Minibinder design against a Herelleviridae macro domain-containing protein

The target was a macro domain-containing protein from Herelleviridae, a family of bacteriophages, and the sequence used may cover just one domain. Its binding site was made of loops. All structures and binding effects described here were computed, and none came from measurements.

Target sequence: MNYKEYNGDLFDAPKEYVLAHCISVDAEMGAGIAKEVSKRMGGRDYINSHIRPYTSNSTCVKSNLKDGRIVYNLVTKNRYYQKPSYDSLERSLYELKNQLLNTELKDDEQIKLAMPRIGSGLDRLTWRKVRKMIKRVFEDTDVDILVYYLN

Starting binder, 64 residues: NESERKEEIKEKIKVLKQLRKILKKFIRKLKKSKNPKKRRQIIKDIIEVIALMVETIEEIIELL

The site centered on target residues Arg79 to Lys83, together with Gly121, Leu122 and Arg124. The binder faced it with two helices, the first carrying positions 11 to 30 discussed below and the second positions 41 to 59. Every substitution was in the binder. Each variant was built on and compared with the baseline, meaning the best design up to that point.

The first variant was p.Gln18Glu/p.Leu19Phe/p.Glu48Phe. Gln18 had grazed the target's Leu122, Leu19 had packed on it, and Glu48 had hydrogen-bonded to and rested against target Tyr81 and Gln82. The variant was predicted to bind far less strongly. No reliable binding geometry emerged. Phenylalanine could not have kept the hydrogen bonds of Glu48, and a ring at 19 may have crowded Leu122, but the effects could not be separated.

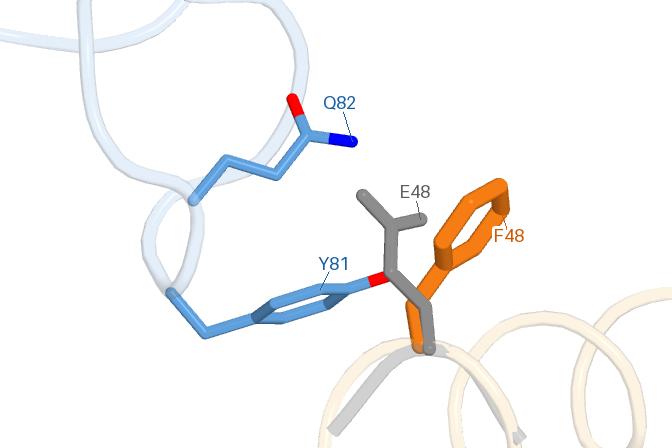
The p.Glu48Phe substitution, overlaid on the baseline pose beside target Tyr81 and Gln82, with the old side chain gray, the new one orange and target residues blue. These views use one predicted model apiece and draw its polar contacts as dashes; the text follows the consensus of the predictions, so the two can differ.

In p.Phe26Tyr/p.Asp45Gly, the replaced Phe26 had lain against target Tyr80 and Tyr81. Asp45 had formed a salt bridge with target Arg79 while hydrogen-bonding to and packing on Tyr81. Predicted affinity went down sharply, and the binder could not be placed with confidence. Glycine removed the carboxylate and tends to loosen a helix, although the new hydroxyl at 26 may have shared the blame.

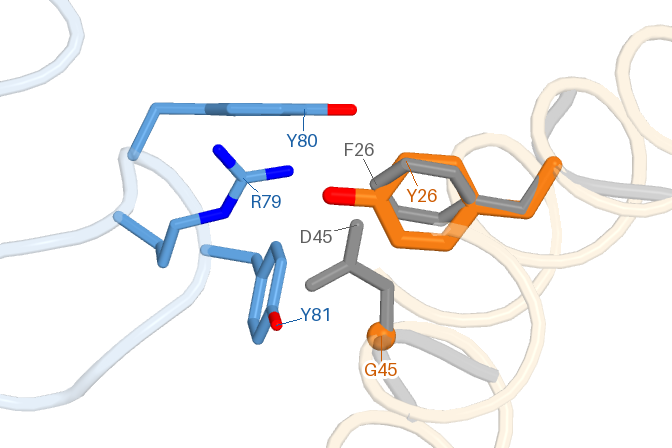
The p.Phe26Tyr/p.Asp45Gly substitutions, overlaid on the baseline pose near target Arg79, Tyr80 and Tyr81.

The p.Asp45Ser variant changed only the aspartate that engaged target Arg79 and Tyr81. The computed outcome was a loss of binding. Ser45 kept a hydrogen bond to Tyr81 but gave up the packing and the salt bridge. Elsewhere, binder Glu55 paired with target Arg124, binder Lys25 lost its salt bridge to target Glu28, and Glu48 stopped packing on Gln82. A hydrogen bond alone was apparently not enough at 45, where a negative charge complemented the arginine.

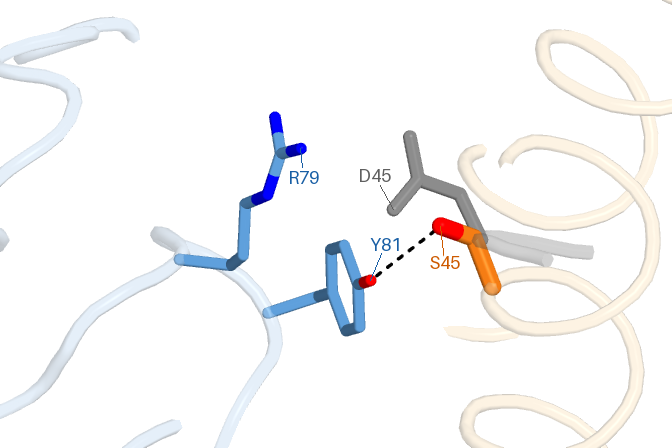
The p.Asp45Ser substitution with target Arg79 and Tyr81.

Next came p.Val15Ala/p.Ile22Leu/p.Gln41Leu. Val15 had rested on target Arg124, Ile22 had packed on Tyr80 and Tyr81, and Gln41 had only brushed Arg79. Together the substitutions greatly reduced predicted affinity, leaving no dependable model of the complex. Alanine offered less nonpolar surface, and leucine branches differently from isoleucine, so either could have spoiled a close fit.

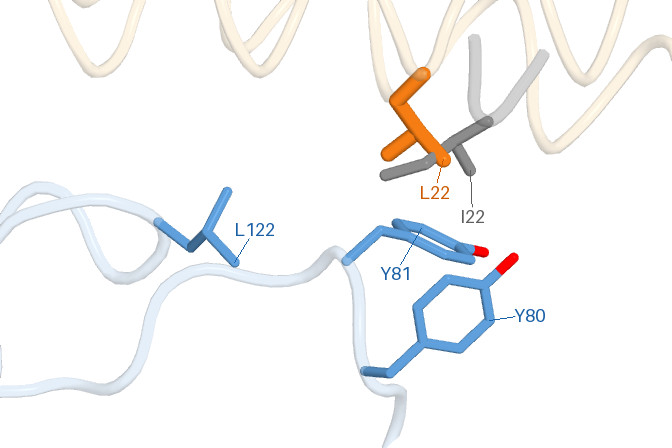
The p.Ile22Leu substitution with target Tyr80, Tyr81 and Leu122.

The p.Val15Asn variant put an amide in place of the valine that lay on target Arg124. It was expected to show weaker binding than the baseline. Asn15 still touched Arg124 and added a hydrogen bond to the backbone of target Gly121. Binder Gln18 took over from Leu19 in packing on Leu122, and Glu55 paired with Arg124. The new polar contacts may not have repaid the displaced hydrophobic packing of Leu19.

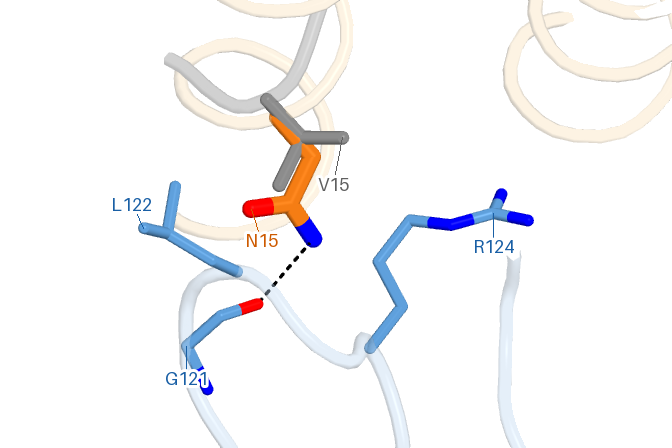
The p.Val15Asn substitution with target Gly121, Leu122 and Arg124.

The p.Val15Ile/p.Leu19Ile variant altered the binder residues that packed on target Arg124 and Leu122, respectively. Modelled recognition of the target was poorer. Ile15 reached both Gly121 and Arg124, whereas Ile19 hardly met Leu122. As in the preceding variant, the decline accompanied a weakened contact between position 19 and Leu122, suggesting that this pairing mattered, though neither isoleucine was tested alone.

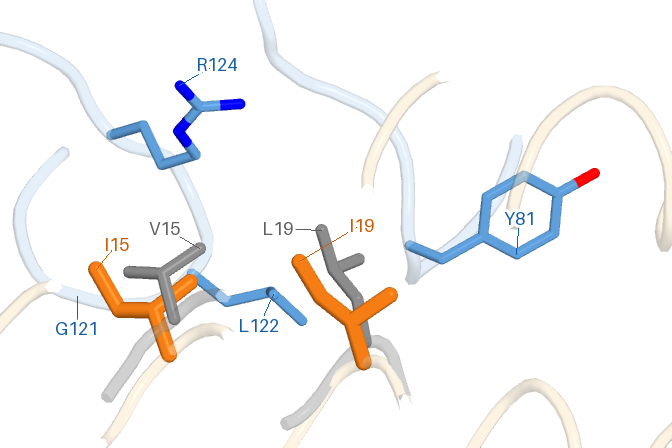
The p.Val15Ile/p.Leu19Ile substitutions with target Tyr81, Gly121, Leu122 and Arg124.

In p.Val15Thr/p.Leu52Gly, the outgoing Val15 had contacted target Arg124 and Leu52 had packed on Tyr81. This variant was predicted to bind more strongly, and it became the baseline. Thr15 hydrogen-bonded to the Gly121 backbone and packed on Gly121 and Arg124, while Gly52 made no lasting contact. Binder Leu19 gained packing on Arg124, and binder Glu55 and Glu59 formed salt bridges with target Lys83, although the Lys25 bridge to target Glu28 was lost. Removing the leucine may have let the second helix settle nearer Lys83, but neither substitution could be credited separately.

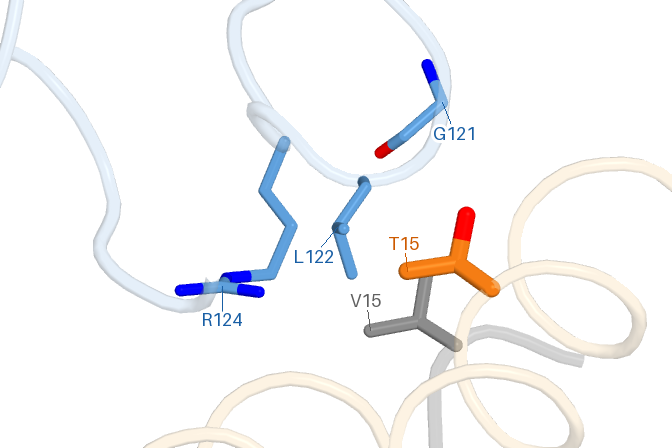
The p.Val15Thr substitution with target Gly121, Leu122 and Arg124.

The p.Thr56Leu variant replaced a threonine at the very edge of contact with target Arg124. Predicted affinity went up, and Leu56 was carried forward. It had no persistent target contact, so the interface did not explain the gain. Leucine favors helices more than threonine does and may have steadied the binder.

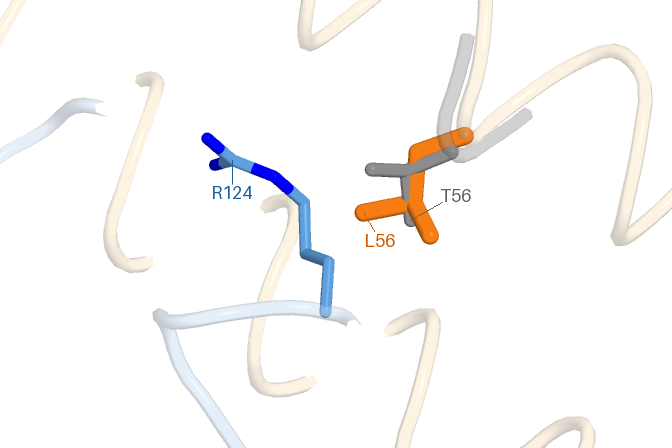
The p.Thr56Leu substitution near target Arg124.

The p.Thr15Val/p.Gln41Leu/p.Ile43Thr variant followed. In the baseline model, Thr15 packed on target Gly121 and Arg124, Gln41 skimmed Arg79, and Ile43 had no regular target partner. The predicted outcome was a gain in binding, and all three substitutions entered the baseline. The restored Val15 packed on Leu122 as well as Gly121 and Arg124, while Leu41 and Thr43 stayed clear of the target. A methyl in place of a hydroxyl plausibly suited the nonpolar Leu122, though its contribution was not isolated. The threonine was evidently not needed to preserve the earlier gains.

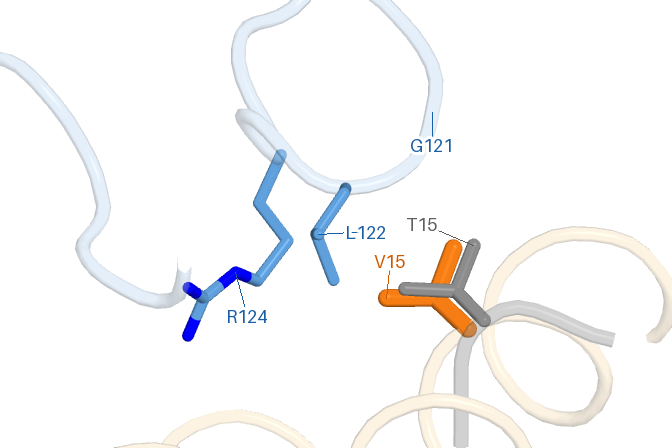
The p.Thr15Val substitution with target Gly121, Leu122 and Arg124.

The p.Leu19Gly/p.Glu48Ser/p.Glu59Asp variant shortened three side chains. Leu19 had packed on target Leu122 and Arg124, Glu48 had leaned on Tyr81 and hydrogen-bonded to it and Gln82, and Glu59 had paired with Lys83. The substitutions reduced computed affinity drastically, and no convincing pose was found. The shorter residues probably could not reach their partners, weakening several parts of the interface at once.

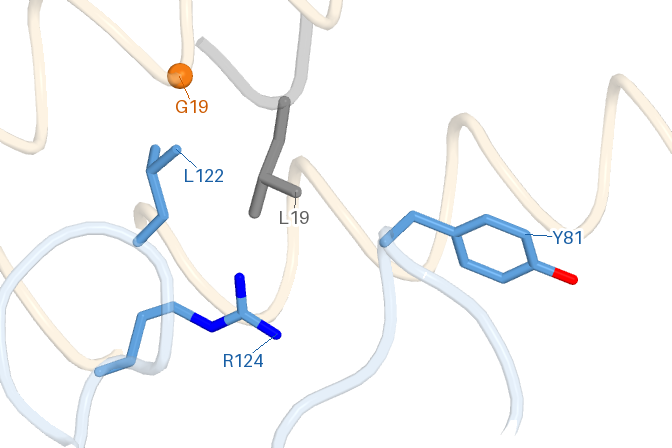
The p.Leu19Gly substitution with target Tyr81, Leu122 and Arg124.

In p.Phe26Tyr/p.Glu48Asp, the original Phe26 had covered target Tyr80 and Tyr81, and Glu48 had supplied hydrogen bonds to Tyr81 and Gln82. The variant was predicted to bind more weakly than the baseline. Both new residues packed on Tyr81, but Tyr26 lost Tyr80 and Asp48 lost the hydrogen bonds. Aspartate kept the charge yet, being a methylene shorter, probably lacked the reach. Either change could have caused the decline.

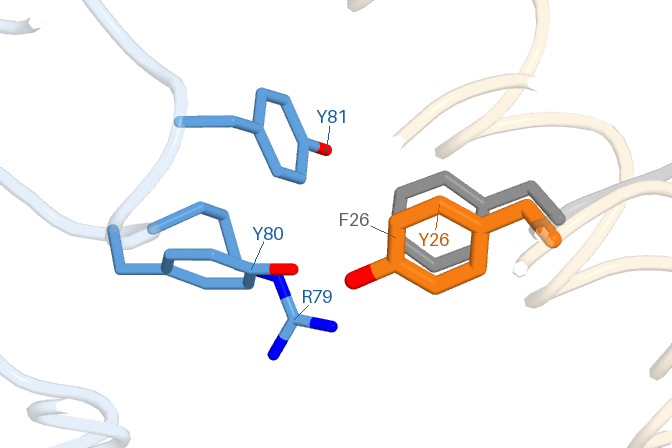
The p.Phe26Tyr substitution with target Arg79, Tyr80 and Tyr81.

The p.Val49Gly variant removed a side chain that packed on target Tyr81. Recognition of the target was far poorer in the prediction, which gave no trustworthy pose. As a lone substitution, it pointed directly to position 49. Glycine probably left a gap beside the tyrosine ring and may also have destabilized the helix.

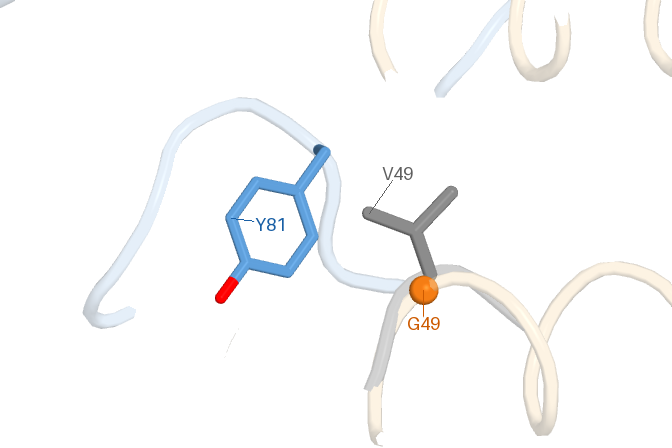
The p.Val49Gly substitution, overlaid on the baseline pose beside target Tyr81.

The p.Glu48Gln variant neutralized the glutamate that packed on target Tyr81 and hydrogen-bonded to Tyr81 and Gln82. It was computed to bind about as strongly as the baseline, which was kept. Gln48 retained the packing and the bond to Gln82 but not the bond to Tyr81. Set beside the aspartate variant, this suggested that length and hydrogen-bonding ability mattered more here than charge.

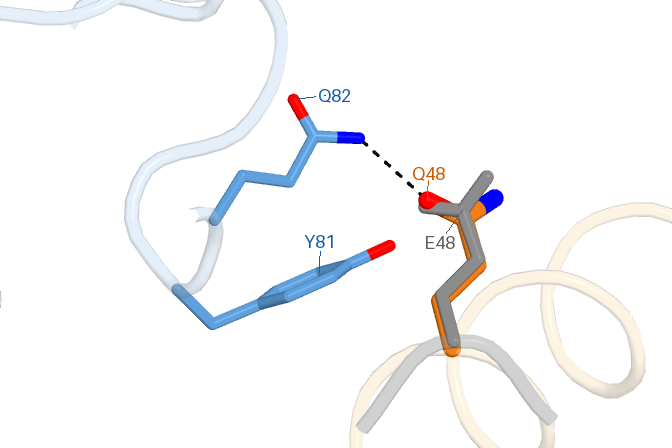
The p.Glu48Gln substitution with target Tyr81 and Gln82.

In p.Gln18Lys/p.Val49Met, the outgoing Gln18 had lightly touched target Leu122 and Val49 had sat against Tyr81. Predicted affinity went down. Lys18 remained marginal, Met49 still packed on Tyr81, and binder Glu48 regained packing on Gln82, so the contacts offered no clear explanation. Flexible methionine may have fitted less well than compact valine, or the lysine may have been unwelcome near the positive Arg124.

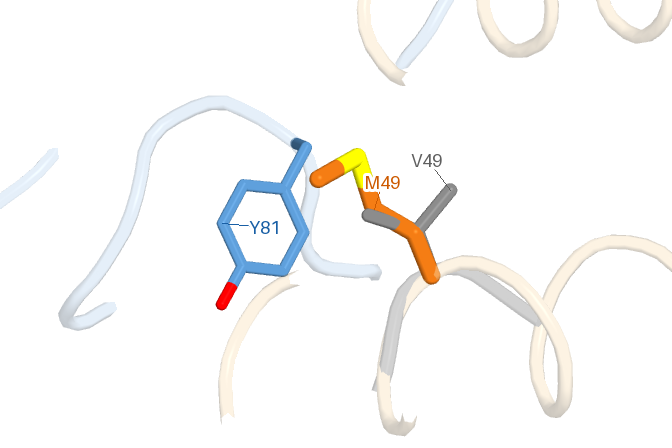
The p.Val49Met substitution with target Tyr81.

The next variant was p.Glu11Asp/p.Asp45Lys/p.Glu59Tyr. Glu11 had just reached target Gly121, Asp45 had engaged Arg79 and Tyr81, and Glu59 had formed a salt bridge with Lys83. The computed outcome was a large loss of binding, with no well-defined complex. Lys45 would have set a positive charge against Arg79, and Tyr59 could not form a salt bridge. The result fitted a preference for acidic partners without showing which change cost most.

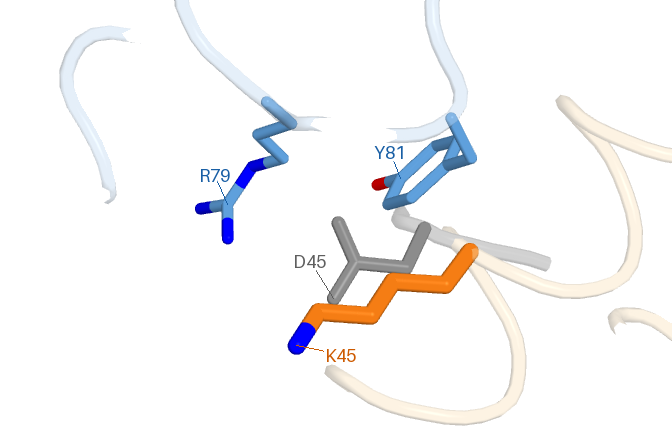
The p.Asp45Lys substitution with target Arg79 and Tyr81.

The p.Leu30His variant changed a first-helix residue with no consistent target contact. The substitution was roughly neutral with respect to predicted affinity and was not adopted. His30 also stayed away from the target, which probably explained the tolerance.

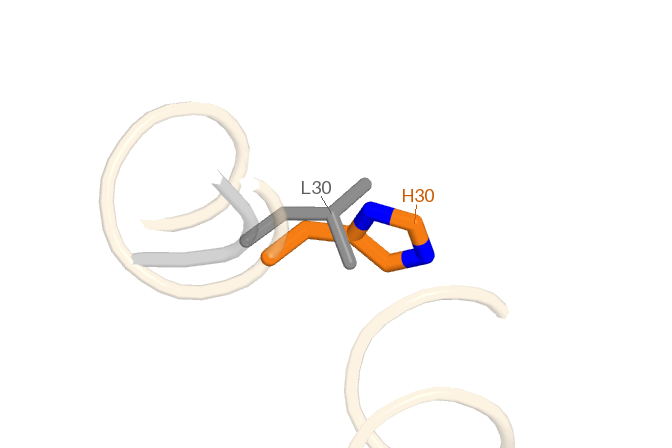
The p.Leu30His substitution, with no target residue close enough to be drawn.

In p.Asn1Ser/p.Glu48Gln, the terminal Asn1 had lain outside the interface, while Glu48 had packed on target Tyr81 and hydrogen-bonded to it and Gln82. The variant was expected to bind on par with the baseline, which remained unchanged. Ser1 made no stable contact, and Gln48 again kept the Tyr81 packing and the Gln82 bond, supporting the view that this position did not need a charge.

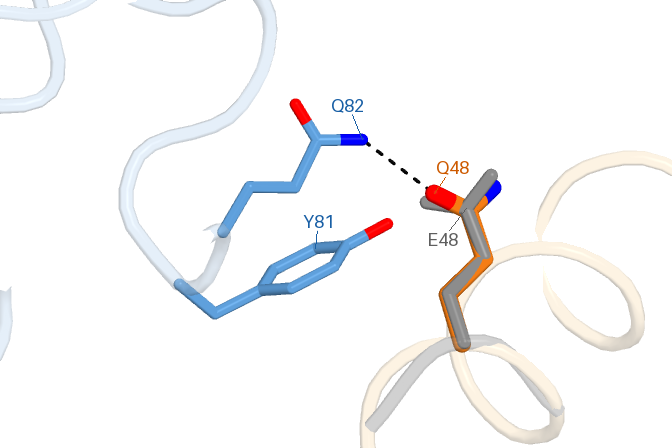
The p.Glu48Gln substitution with target Tyr81 and Gln82.

The best design overall was p.Gln41Leu/p.Ile43Thr/p.Leu52Gly/p.Thr56Leu relative to the start, with position 15 back at valine. It was predicted to bind far better than the starting binder, through a confidently modelled interface. None of the four new residues held a steady target contact, so their benefit was presumably indirect.

Final binder sequence: NESERKEEIKEKIKVLKQLRKILKKFIRKLKKSKNPKKRRLITKDIIEVIAGMVELIEEIIELL

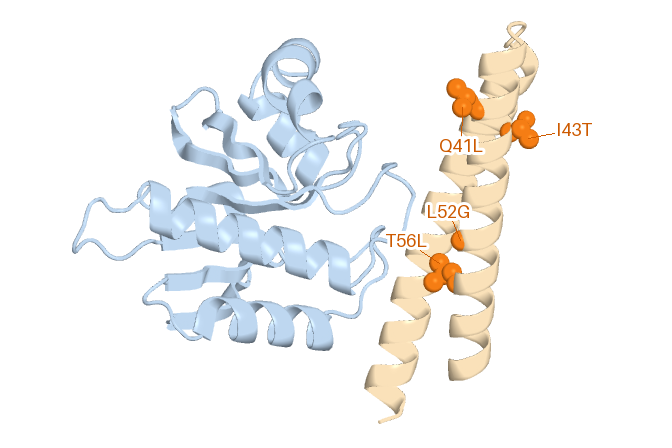
The whole final complex, with the target pale blue, the binder pale orange and side chains that differ from the start as orange spheres.

The predictions favored a binder that surrounded target Tyr81. Binder Ile22 and Phe26 supplied hydrophobic packing on Tyr80 and Tyr81, and compact Val49 supported Tyr81 from the second helix. Position 45 was best as aspartate, pairing with Arg79 and hydrogen-bonding to Tyr81, while position 48 accepted glutamate or glutamine, both long enough to bond to Gln82. At the other loop, the favored residues were a small branched Val15 against target Gly121, Leu122 and Arg124, and Leu19 against the latter two. Acidic binder residues at 55 and 59 met target Lys83, a pairing that appeared in the variant that introduced Gly52.

The clearest things to avoid, according to the predictions, were glycine at 49, serine in place of the charge at 45, and asparagine at 15. Evidence from combined substitutions also argued, less firmly, against a positive charge at 45, shorter or aromatic residues at 48, and replacing Leu19, Ile22 or Phe26, even with close chemical relatives.